# Substitutions in an antibody Fv against an Actinomycetes monooxygenase

Target, antibiotic biosynthesis monooxygenase from Actinomycetes: MHDGSVAIIITQRLNGHDLTGYERMNRRMVELVERQPGYLGRTSGVRADGSELVVIYFADEESLLAWKNLPEHLVAQRLGQERWYAEYEVRIAHVARSYAFTSPDGERSSRKEGSHG

Starting Fv, numbered sequentially along each chain: VH: DVQLQESGPSLVKPSQTLSLTCSVTGDSLTNDYWSWIRKFPGNRLEYMGYVNSEGYTAYNPSLKSRISITRDTSKNQYYLDLNSVTTEDTATYYCANPFSDYWGQGTLVTVSA VL: DIVLTQSPATLSVTPGNSVSLSCRASQSVSDYLHWYQQKSHESPRLLIKYADERVSGIPSRFSGSGSGTDFTLSINSVETEDFGMYFCQQLKSSPLTFGGGTKLEIK

In silico complex, binder last:
Amino acid sequence: MHDGSVAIIITQRLNGHDLTGYERMNRRMVELVERQPGYLGRTSGVRADGSELVVIYFADEESLLAWKNLPEHLVAQRLGQERWYAEYEVRIAHVARSYAFTSPDGERSSRKEGSHG
Amino acid sequence: DVQLQESGPSLVKPSQTLSLTCSVTGDSLTNDYWSWIRKFPGNRLEYMGYVNSEGYTAYNPSLKSRISITRDTSKNQYYLDLNSVTTEDTATYYCANPFSDYWGQGTLVTVSA
Amino acid sequence: DIVLTQSPATLSVTPGNSVSLSCRASQSVSDYLHWYQQKSHESPRLLIKYADERVSGIPSRFSGSGSGTDFTLSINSVETEDFGMYFCQQLKSSPLTFGGGTKLEIK
């Protein structure tokens, strides 16, 4: 995690048309963003109402701008507006602080051990 | 329907700044990206640059030191400034969106003494 | 820069005959290629987007094909209103670039 990074936060809902085309383009965009200079990570999930939340982290705004201006990404945005999205919302945020917890191995689980193979 | 219309001078002297306005009706500048494209004598088209829905710009590297694209969202207009023009900048200038079917009518700008 | 080479530079055709216009890219543009028509004293008009998708309102005699580096615009049974310039444009990589054009003229 990187203090001072930037995040693009996308909430989107598909309109149900051309889902095969959407999936193909989404796979391509994931491949491209992972190769962008300054890419730090991506996480996504589908919410209970079927909408999708995607968060992509970049080292700085310059890196984010380069991604947003990439012609293949612009094609994907245009196709999304024309074919795939019912709605979407984008927010740009700066990460002020990050912290994390990982349970120690020594903290013994009270879980049942009967499934050990 | 979205309509784009260029306005500005038709004659500019060498070394001056060429300044053009694109007026957009039927959509907000904040809903799309808006570009400048020029067509030279001899039918060569050159993509100059754009401003996107968030106000970020990207320029053709061949023009980067001379070009500026700006916008005024309250007037729904965006602008081209091209500095230090020469006779080689004589062209028909279009406001356009290269990712969709929006083109202005074009305006011929002649650069001569 | 990705160079788009259009051929032939000029194509003379008798109305009613069919033609094919070529656009070749210096490196792959996937299918991110548009075709435009421009008649004298008019703005460019988008005909085909993404290599093969005809724009709404464009006559069915226009079709596009290809991917990667080799693209073709086909016009079946050319009509007199089809004469003019045809340009391809790639949208894969910055800077966006256009081909040099093919002039379609009456034979």
């Amino acid at each position: 995690m990187h203090d001072g990074s930037v995040a693009i936060i996308i909430t989107q809902r598909l309109n149900g048309h051309d889902l095969t085309g959407y999936e193909r383009m989404n796979r391509r965009m994931v491949e491209l963003v992972e190769r962008q200079p300054g890419y730090l990570g991506r996480t996504s999930g589908v919410r209970a109402d079927g909408s999708e939340l995607v968060v992509i982290y970049f080292a700085d705004e310059e890196s984010l701008l380069a991604w947003k201006n990439l012609p293949e990404h612009l094609v994907a945005q245009r196709l999304g507006q024309e074919r795939w999205y019912a709605e979407y919302e984008v927010r740009i945020a700066h990460v002020a602080r990050s912290y994390a917890f990982t349970s120690p191995d020594g903290e013994r689980s009270s879980r049942k051990e009967g499934s050990h193979g | 329907d979205v309509q784009l219309q260029e306005s500005g001078p038709s004659l500019v002297k060498p070394s001056q700044t060429l300044s053009l306005t694109c007026s957009v009706t039927g959509d907000s500048l904040t809903n799309d990206y808006w570009s400048w494209i020029r067509k030279f004598p001899g039918n060569r088209l050159e993509y100059m640059g754009y401003v996107n829905s968030e106000g970020y710009t990207a320029y053709n590297p061949s023009l980067k030191s001379r070009i500026s694209i700006t916008r005024d969202t309250s007037k729904n207009q965006y602008y081209l400034d091209l500095n230090s023009v020469t006779t080689e900048d004589t062209a028909t200038y279009y406001c356009a969106n290269p990712f969709s079917d929006y083109w202005g009518q074009g305006t011929l700008v002649t650069v001569s003494a | 820069d990705i160079v788009l080479t259009q051929s032939p530079a000029t194509l003379s055709v008798t109305p009613g005959n069919s033609v094919s216009l070529s656009c070749r890219a210096s490196q792959s543009v996937s299918d991110y290629l548009h075709w435009y028509q421009q008649k004298s004293h008019e703005s460019p008009r988008l005909l085909i987007k993404y290599a093969d998708e005809r724009v709404s309102g464009i006559p069915s005699r226009f079709s596009g094909s290809g991917s990667g580096t080799d693209f073709t615009l086909s016009i079946n049974s050319v009509e007199t209103e089809d004469f003019g310039m045809y340009f391809c444009q790639q949208l894969k990589s910055s800077p966006l670039t256009f081909g040099g054009g093919t002039k379609l003229e009456i034979k």

All structures and binding outcomes were predicted from modeled interfaces; none was measured.

## 1. Heavy Tyr50Leu, light Tyr50Ile/Leu96Val

Heavy Tyr50 (CDR-H2) hydrogen-bonded to the target's Asn69 backbone and packed against Asn69 and Leu74. Light Tyr50 (CDR-L2) covered target Val75 and Leu79, and light Leu96 (CDR-L3) met Pro71. The variant was predicted to bind more weakly than the starting design, which remained the parent sequence. Heavy Leu50 lost the hydrogen bond and most packing, light Ile50 kept only Val75, and light Val96 retained Pro71. Shortening the tyrosines probably cost more than light Leu91 gained through new contacts with target Glu72 and Val75.

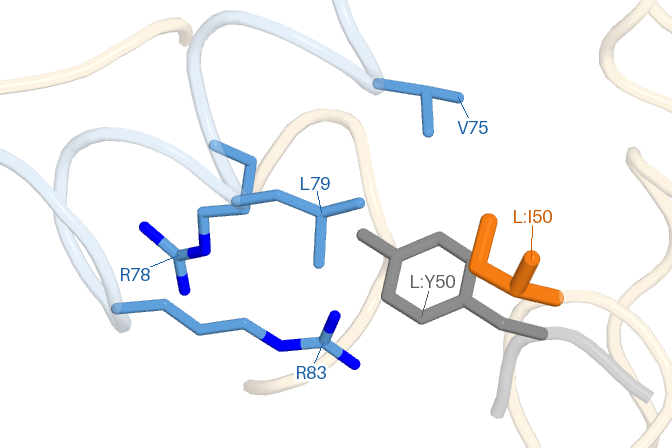
Light Tyr50Ile near target Val75 and Leu79, with the old side chain gray, the new one orange and target residues blue. Each close-up shows one of several predicted models, with close polar atoms joined by dashes; a bond that most other predictions lack is treated as absent in the text.

## 2. Heavy Tyr56Ile, light Tyr50Arg

Heavy Tyr56 (CDR-H2) rested on target Leu65, and light Tyr50 on Val75 and Leu79. Replacing both was predicted to be strongly deleterious. No reliable complex emerged, but arginine plausibly suited neither the nonpolar patch nor the nearby target Arg78 and Arg83.

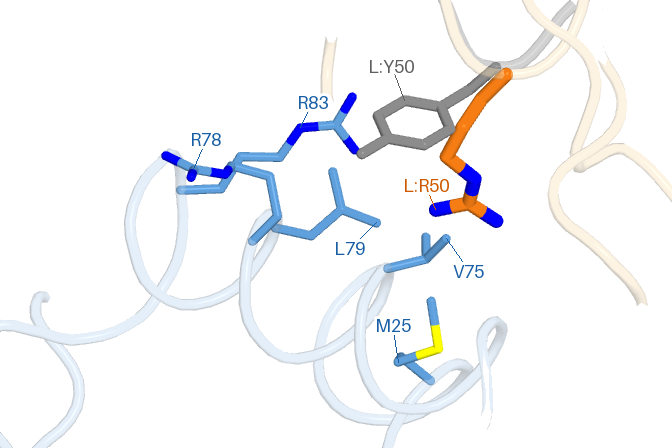
Light Tyr50Arg overlaid on the parent pose, with target Val75, Arg78, Leu79 and Arg83.

## 3. Heavy Tyr50Arg, light Tyr32Arg/Tyr50Ala

Both Tyr50 residues were replaced along with light Tyr32 (CDR-L1), which lay against target Met25, Glu72 and Val75. A much weaker binder was expected, and its placement was uncertain. Removing these rings while adding positive charge probably undermined the hydrophobic center of the interface.

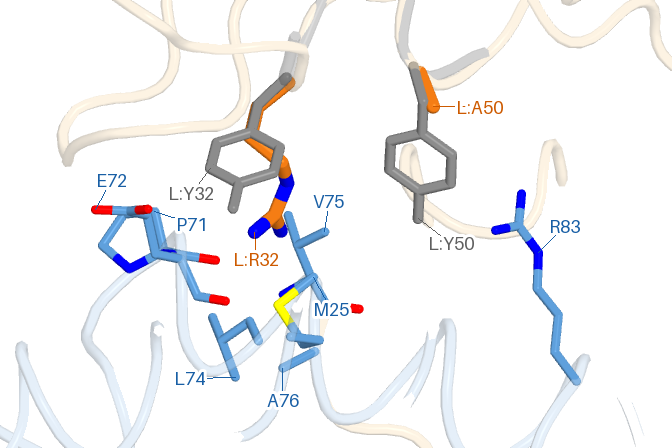
Light Tyr32Arg/Tyr50Ala overlaid on the parent pose, with target Met25, Glu72, Val75 and Arg83.

## 4. Heavy Asn52Lys/Thr57Met

Both original CDR-H2 residues only grazed target Asn69. The pair was predicted to be deleterious, leaving the parent sequence unchanged. Without a dependable pose the cause was unclear, although longer side chains may have crowded Asn69, or the lysine may have repelled target Lys68.

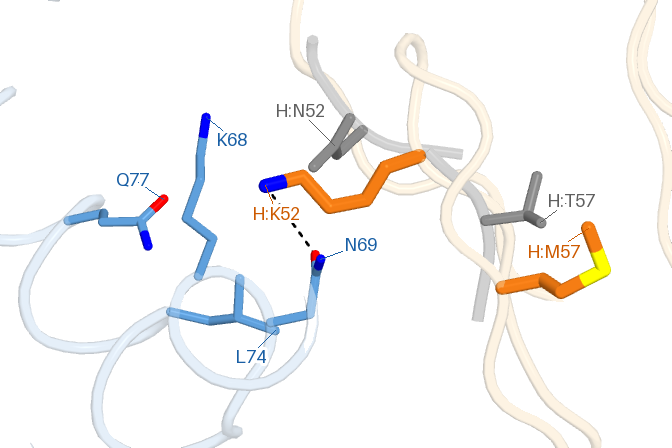
Heavy Asn52Lys/Thr57Met near target Lys68 and Asn69.

## 5. Heavy Tyr33Asn/Asp101Glu

Heavy Tyr33 (CDR-H1) packed against target Leu74, whereas heavy Asp101 (CDR-H3) had no persistent partner. The substitutions were predicted to be beneficial and entered the parent sequence. Asn33 only brushed Leu74 and Glu101 made no stable contact, so the contacts did not explain the gain.

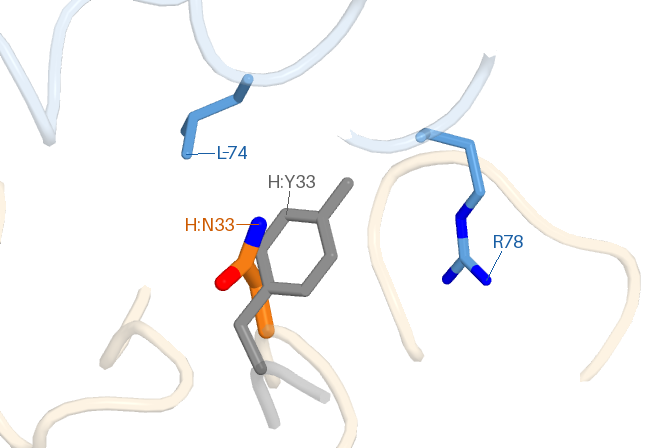
Heavy Tyr33Asn near target Leu74 and Arg78.

## 6. Heavy Pro98Phe/Phe99Leu

In CDR-H3, heavy Pro98 made no lasting contact, while heavy Phe99 lay against target Leu74, Val75 and Arg78. This variant was expected to be a stronger binder and became the parent sequence. Phe98 packed against Pro71 and Leu74, and Leu99 kept Arg78. Moving the ring back one position probably fitted it better to the nonpolar face of the target helix.

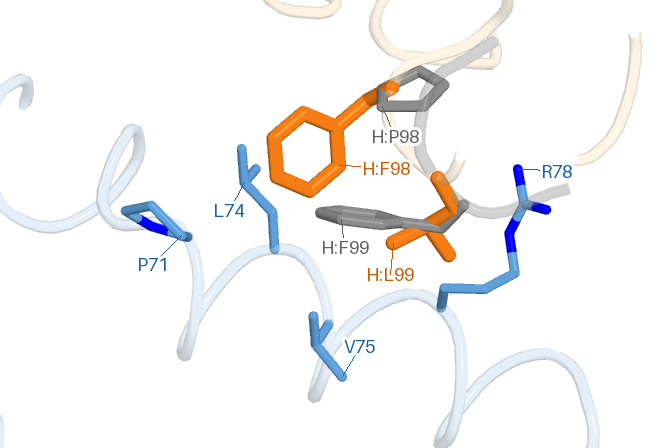
Heavy Pro98Phe/Phe99Leu with target Pro71, Leu74, Val75 and Arg78.

## 7. Light Tyr50Pro/Leu91Tyr

Light Tyr50 covered target Val75 and Leu79, and light Leu91 (CDR-L3) sat loosely beside Pro71, Glu72 and Val75. Weaker binding was predicted, and the pair was discarded. Light Tyr91 packed against Val75, but light Pro50 disengaged and heavy Tyr50 lost its Asn69 packing. As in variant 1, uncovering Leu79 may have contributed.

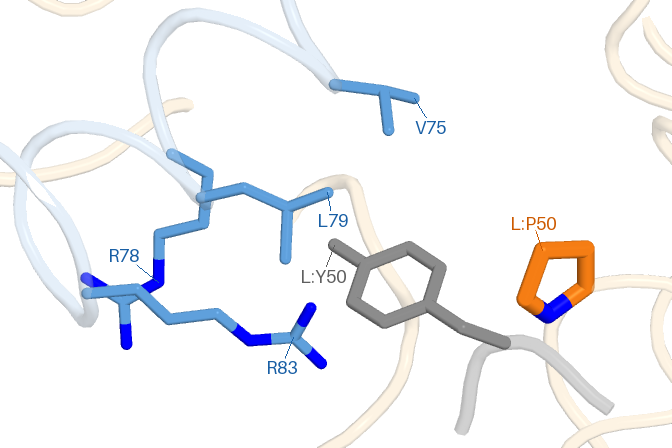
Light Tyr50Pro near target Val75 and Leu79.

## 8. Heavy Phe98Leu, light Leu96Ile

Heavy Phe98 contacted target Pro71 and Leu74, and light Leu96 shared Pro71. The substitutions were predicted to be deleterious. Heavy Leu98 scarcely reached Leu74, light Ile96 scarcely reached Pro71, and heavy Tyr50 again lost its Asn69 packing. Hydrophobicity alone appeared insufficient without the size and shape to fill this space.

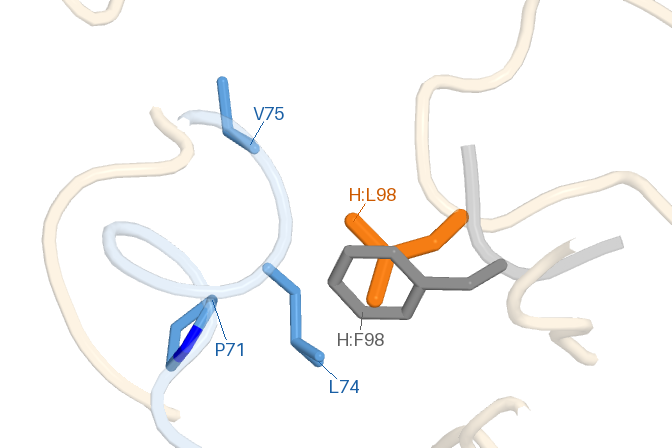
Heavy Phe98Leu with target Pro71, Leu74 and Val75.

## 9. Heavy Asp32Trp, light Tyr32Arg

Heavy Asp32 (CDR-H1) formed a salt bridge with target Arg78, and light Tyr32 packed against Glu72 and Val75. The variant was expected to be a far weaker binder and could not be placed reliably. Tryptophan could not preserve the salt bridge, and arginine probably brought charge too close to target Met25 and Val75.

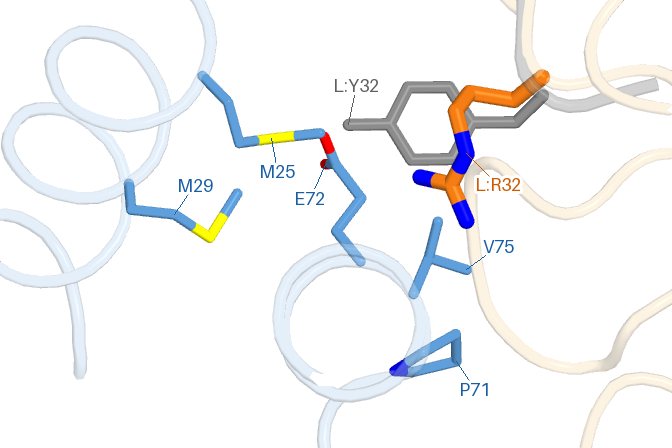
Light Tyr32Arg overlaid on the parent pose, with target Met25, Glu72 and Val75.

## 10. Heavy Tyr56Asp, light Ser94Thr

Heavy Tyr56 leaned on target Leu65, and light Ser94 (CDR-L3) skimmed Pro71. The predicted effect was deleterious. Both contacts persisted and so offered little explanation, although a carboxylate was probably a poorer partner for leucine than an aromatic ring.

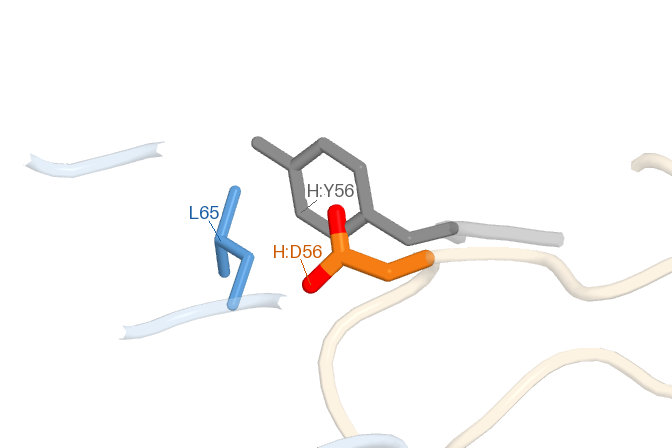
Heavy Tyr56Asp beside target Leu65.

## 11. Heavy Tyr50Val/Leu99Lys

Heavy Tyr50 bridged target Asn69 and Leu74, and heavy Leu99 lay along Arg78. These substitutions were predicted to be severely deleterious, and the variant 6 sequence remained the parent. No credible pose was obtained. Valine lacked the hydroxyl that bonded to Asn69, and lysine may have repelled Arg78.

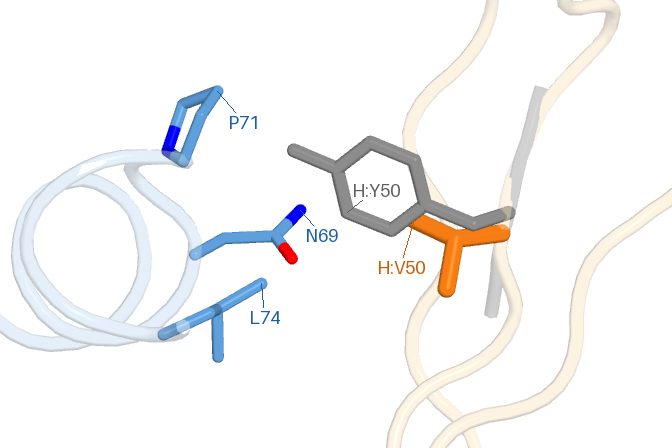
Heavy Tyr50Val overlaid on the parent pose, with target Asn69, Pro71 and Leu74.

## 12. Light Lys92Phe/Ser94Gly

In CDR-L3, light Lys92 packed against target Glu72 but sat near the like-charged Arg28, while light Ser94 lightly touched Pro71. The pair was predicted to be beneficial and was carried forward. Phe92 packed against Arg28 and hydrogen-bonded to it through its own backbone, and the Gly94 backbone bonded to Glu72. Heavy Phe98 gained Val75, heavy Tyr50 shifted its packing from Asn69 to Pro71, and light Tyr32 exchanged Glu72 and Val75 for Leu79. Relieved repulsion and a closer backbone approach probably both helped.

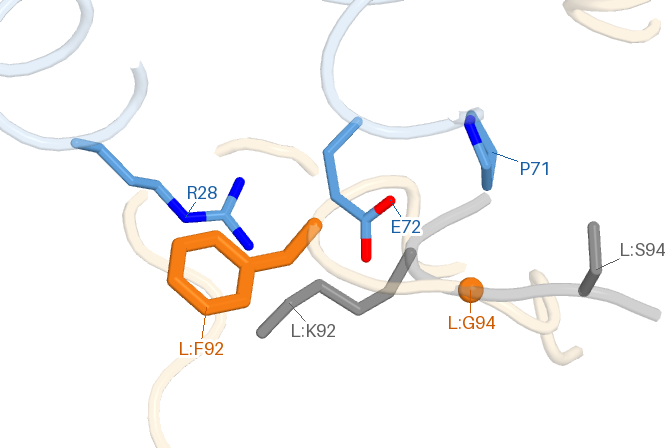
Light Lys92Phe/Ser94Gly with target Arg28, Pro71 and Glu72.

## 13. Heavy Tyr56Ser/Glu101Gln, light Glu53Tyr

Heavy Tyr56 contacted target Leu65. Heavy Glu101 by now formed a salt bridge with target Arg78, despite nearby Glu82, and light Glu53 (CDR-L2) paired with Arg83. The variant was expected to be a weaker binder and was not retained. Both salt bridges disappeared, and heavy Ser56 met Asn69 instead of Leu65. These losses likely outweighed new packing between light Leu91 and target Val75.

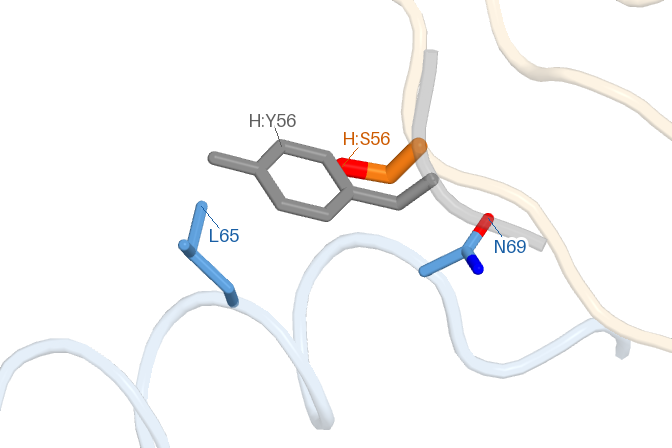
Heavy Tyr56Ser with target Leu65 and Asn69.

## 14. Light Ser30Asp/Tyr32Leu/Leu96Phe

Light Ser30 (CDR-L1) grazed target Arg24, light Tyr32 packed against Met25 and Leu79, and light Leu96 no longer had a consistent contact. Predicted to be beneficial, all three substitutions joined the parent sequence. Asp30 formed a salt bridge with Arg24, and Phe96 packed against Pro71 and Val75, probably outweighing the looser fit of Leu32. Tolerance of leucine suggested that any penalty from light Arg32 had reflected its charge or length more than the missing ring.

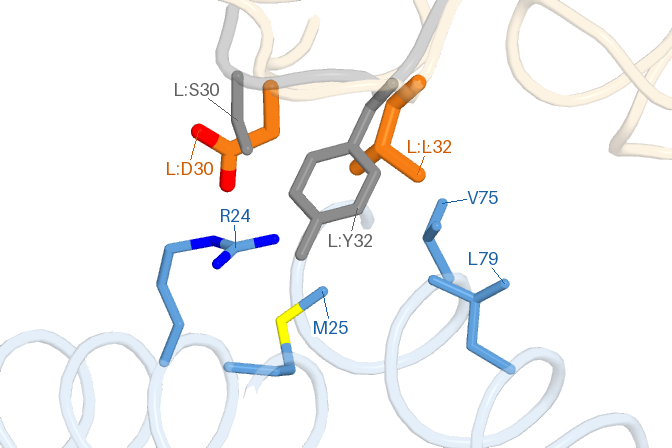
Light Ser30Asp/Tyr32Leu with target Arg24, Met25, Val75 and Leu79.

## 15. Heavy Asn33Tyr, light Phe92Asn

Heavy Asn33 was in marginal contact with target Leu74, and light Phe92 packed against and hydrogen-bonded to Arg28. The combination was predicted to be deleterious and was dropped. Heavy Tyr33 regained Leu74, and light Asn92 traded packing for a side-chain hydrogen bond to Arg28. However, heavy Phe98 lost Pro71, and light Ser93 lost a hydrogen bond to Glu72. The restored tyrosine may have disturbed its neighbors, or Arg28 may have preferred a ring.

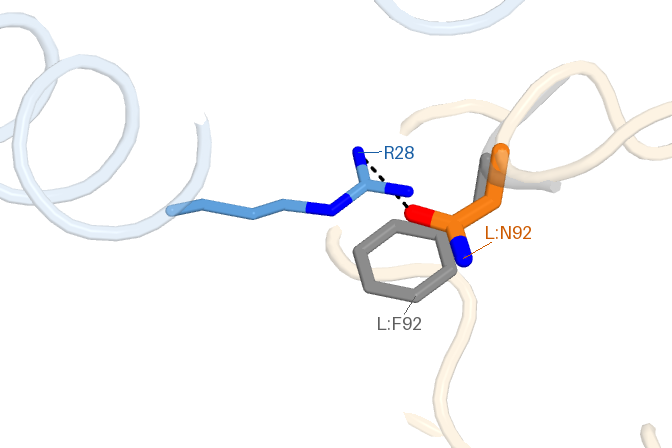
Light Phe92Asn beside target Arg28.

## Final design and target preferences

Variant 14 was the best overall, with a confidently modeled interface and much stronger predicted binding than the starting design. It carried heavy Tyr33Asn/Pro98Phe/Phe99Leu/Asp101Glu and light Ser30Asp/Tyr32Leu/Lys92Phe/Ser94Gly/Leu96Phe.

Final sequence: VH: DVQLQESGPSLVKPSQTLSLTCSVTGDSLTNDNWSWIRKFPGNRLEYMGYVNSEGYTAYNPSLKSRISITRDTSKNQYYLDLNSVTTEDTATYYCANFLSEYWGQGTLVTVSA VL: DIVLTQSPATLSVTPGNSVSLSCRASQSVDDLLHWYQQKSHESPRLLIKYADERVSGIPSRFSGSGSGTDFTLSINSVETEDFGMYFCQQLFSGPFTFGGGTKLEIK

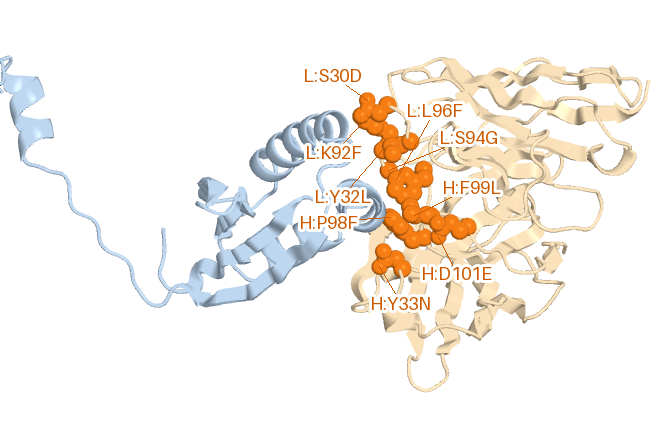
The final complex, with the target pale blue, the binder pale orange and substituted side chains as orange spheres.

Because substitutions were always grouped, individual preferences remained inferences. The predictions favored aromatic cover for the target's nonpolar patch: heavy Tyr50, heavy Phe98 and light Phe96 over Pro71, Leu74 and Val75, light Tyr50 on Leu79, and heavy Tyr56 on Leu65. Hydrogen bonds tied heavy Tyr50, Asn52 and Thr57 to target Asn69, and light Ser93 and Gly94 to Glu72.

Around the patch, they favored acidic partners for basic target residues: light Asp30 for Arg24, heavy Glu54 for Lys68, heavy Glu101 for Arg78, and light Asp31 and Glu53 for Arg83. Nonpolar side chains suited light 92 beside Arg28 and heavy 99 along Arg78. The predictions disfavored introducing lysine or arginine at this interface, removing its salt bridges, and shrinking either Tyr50, heavy Tyr56 or heavy Phe98.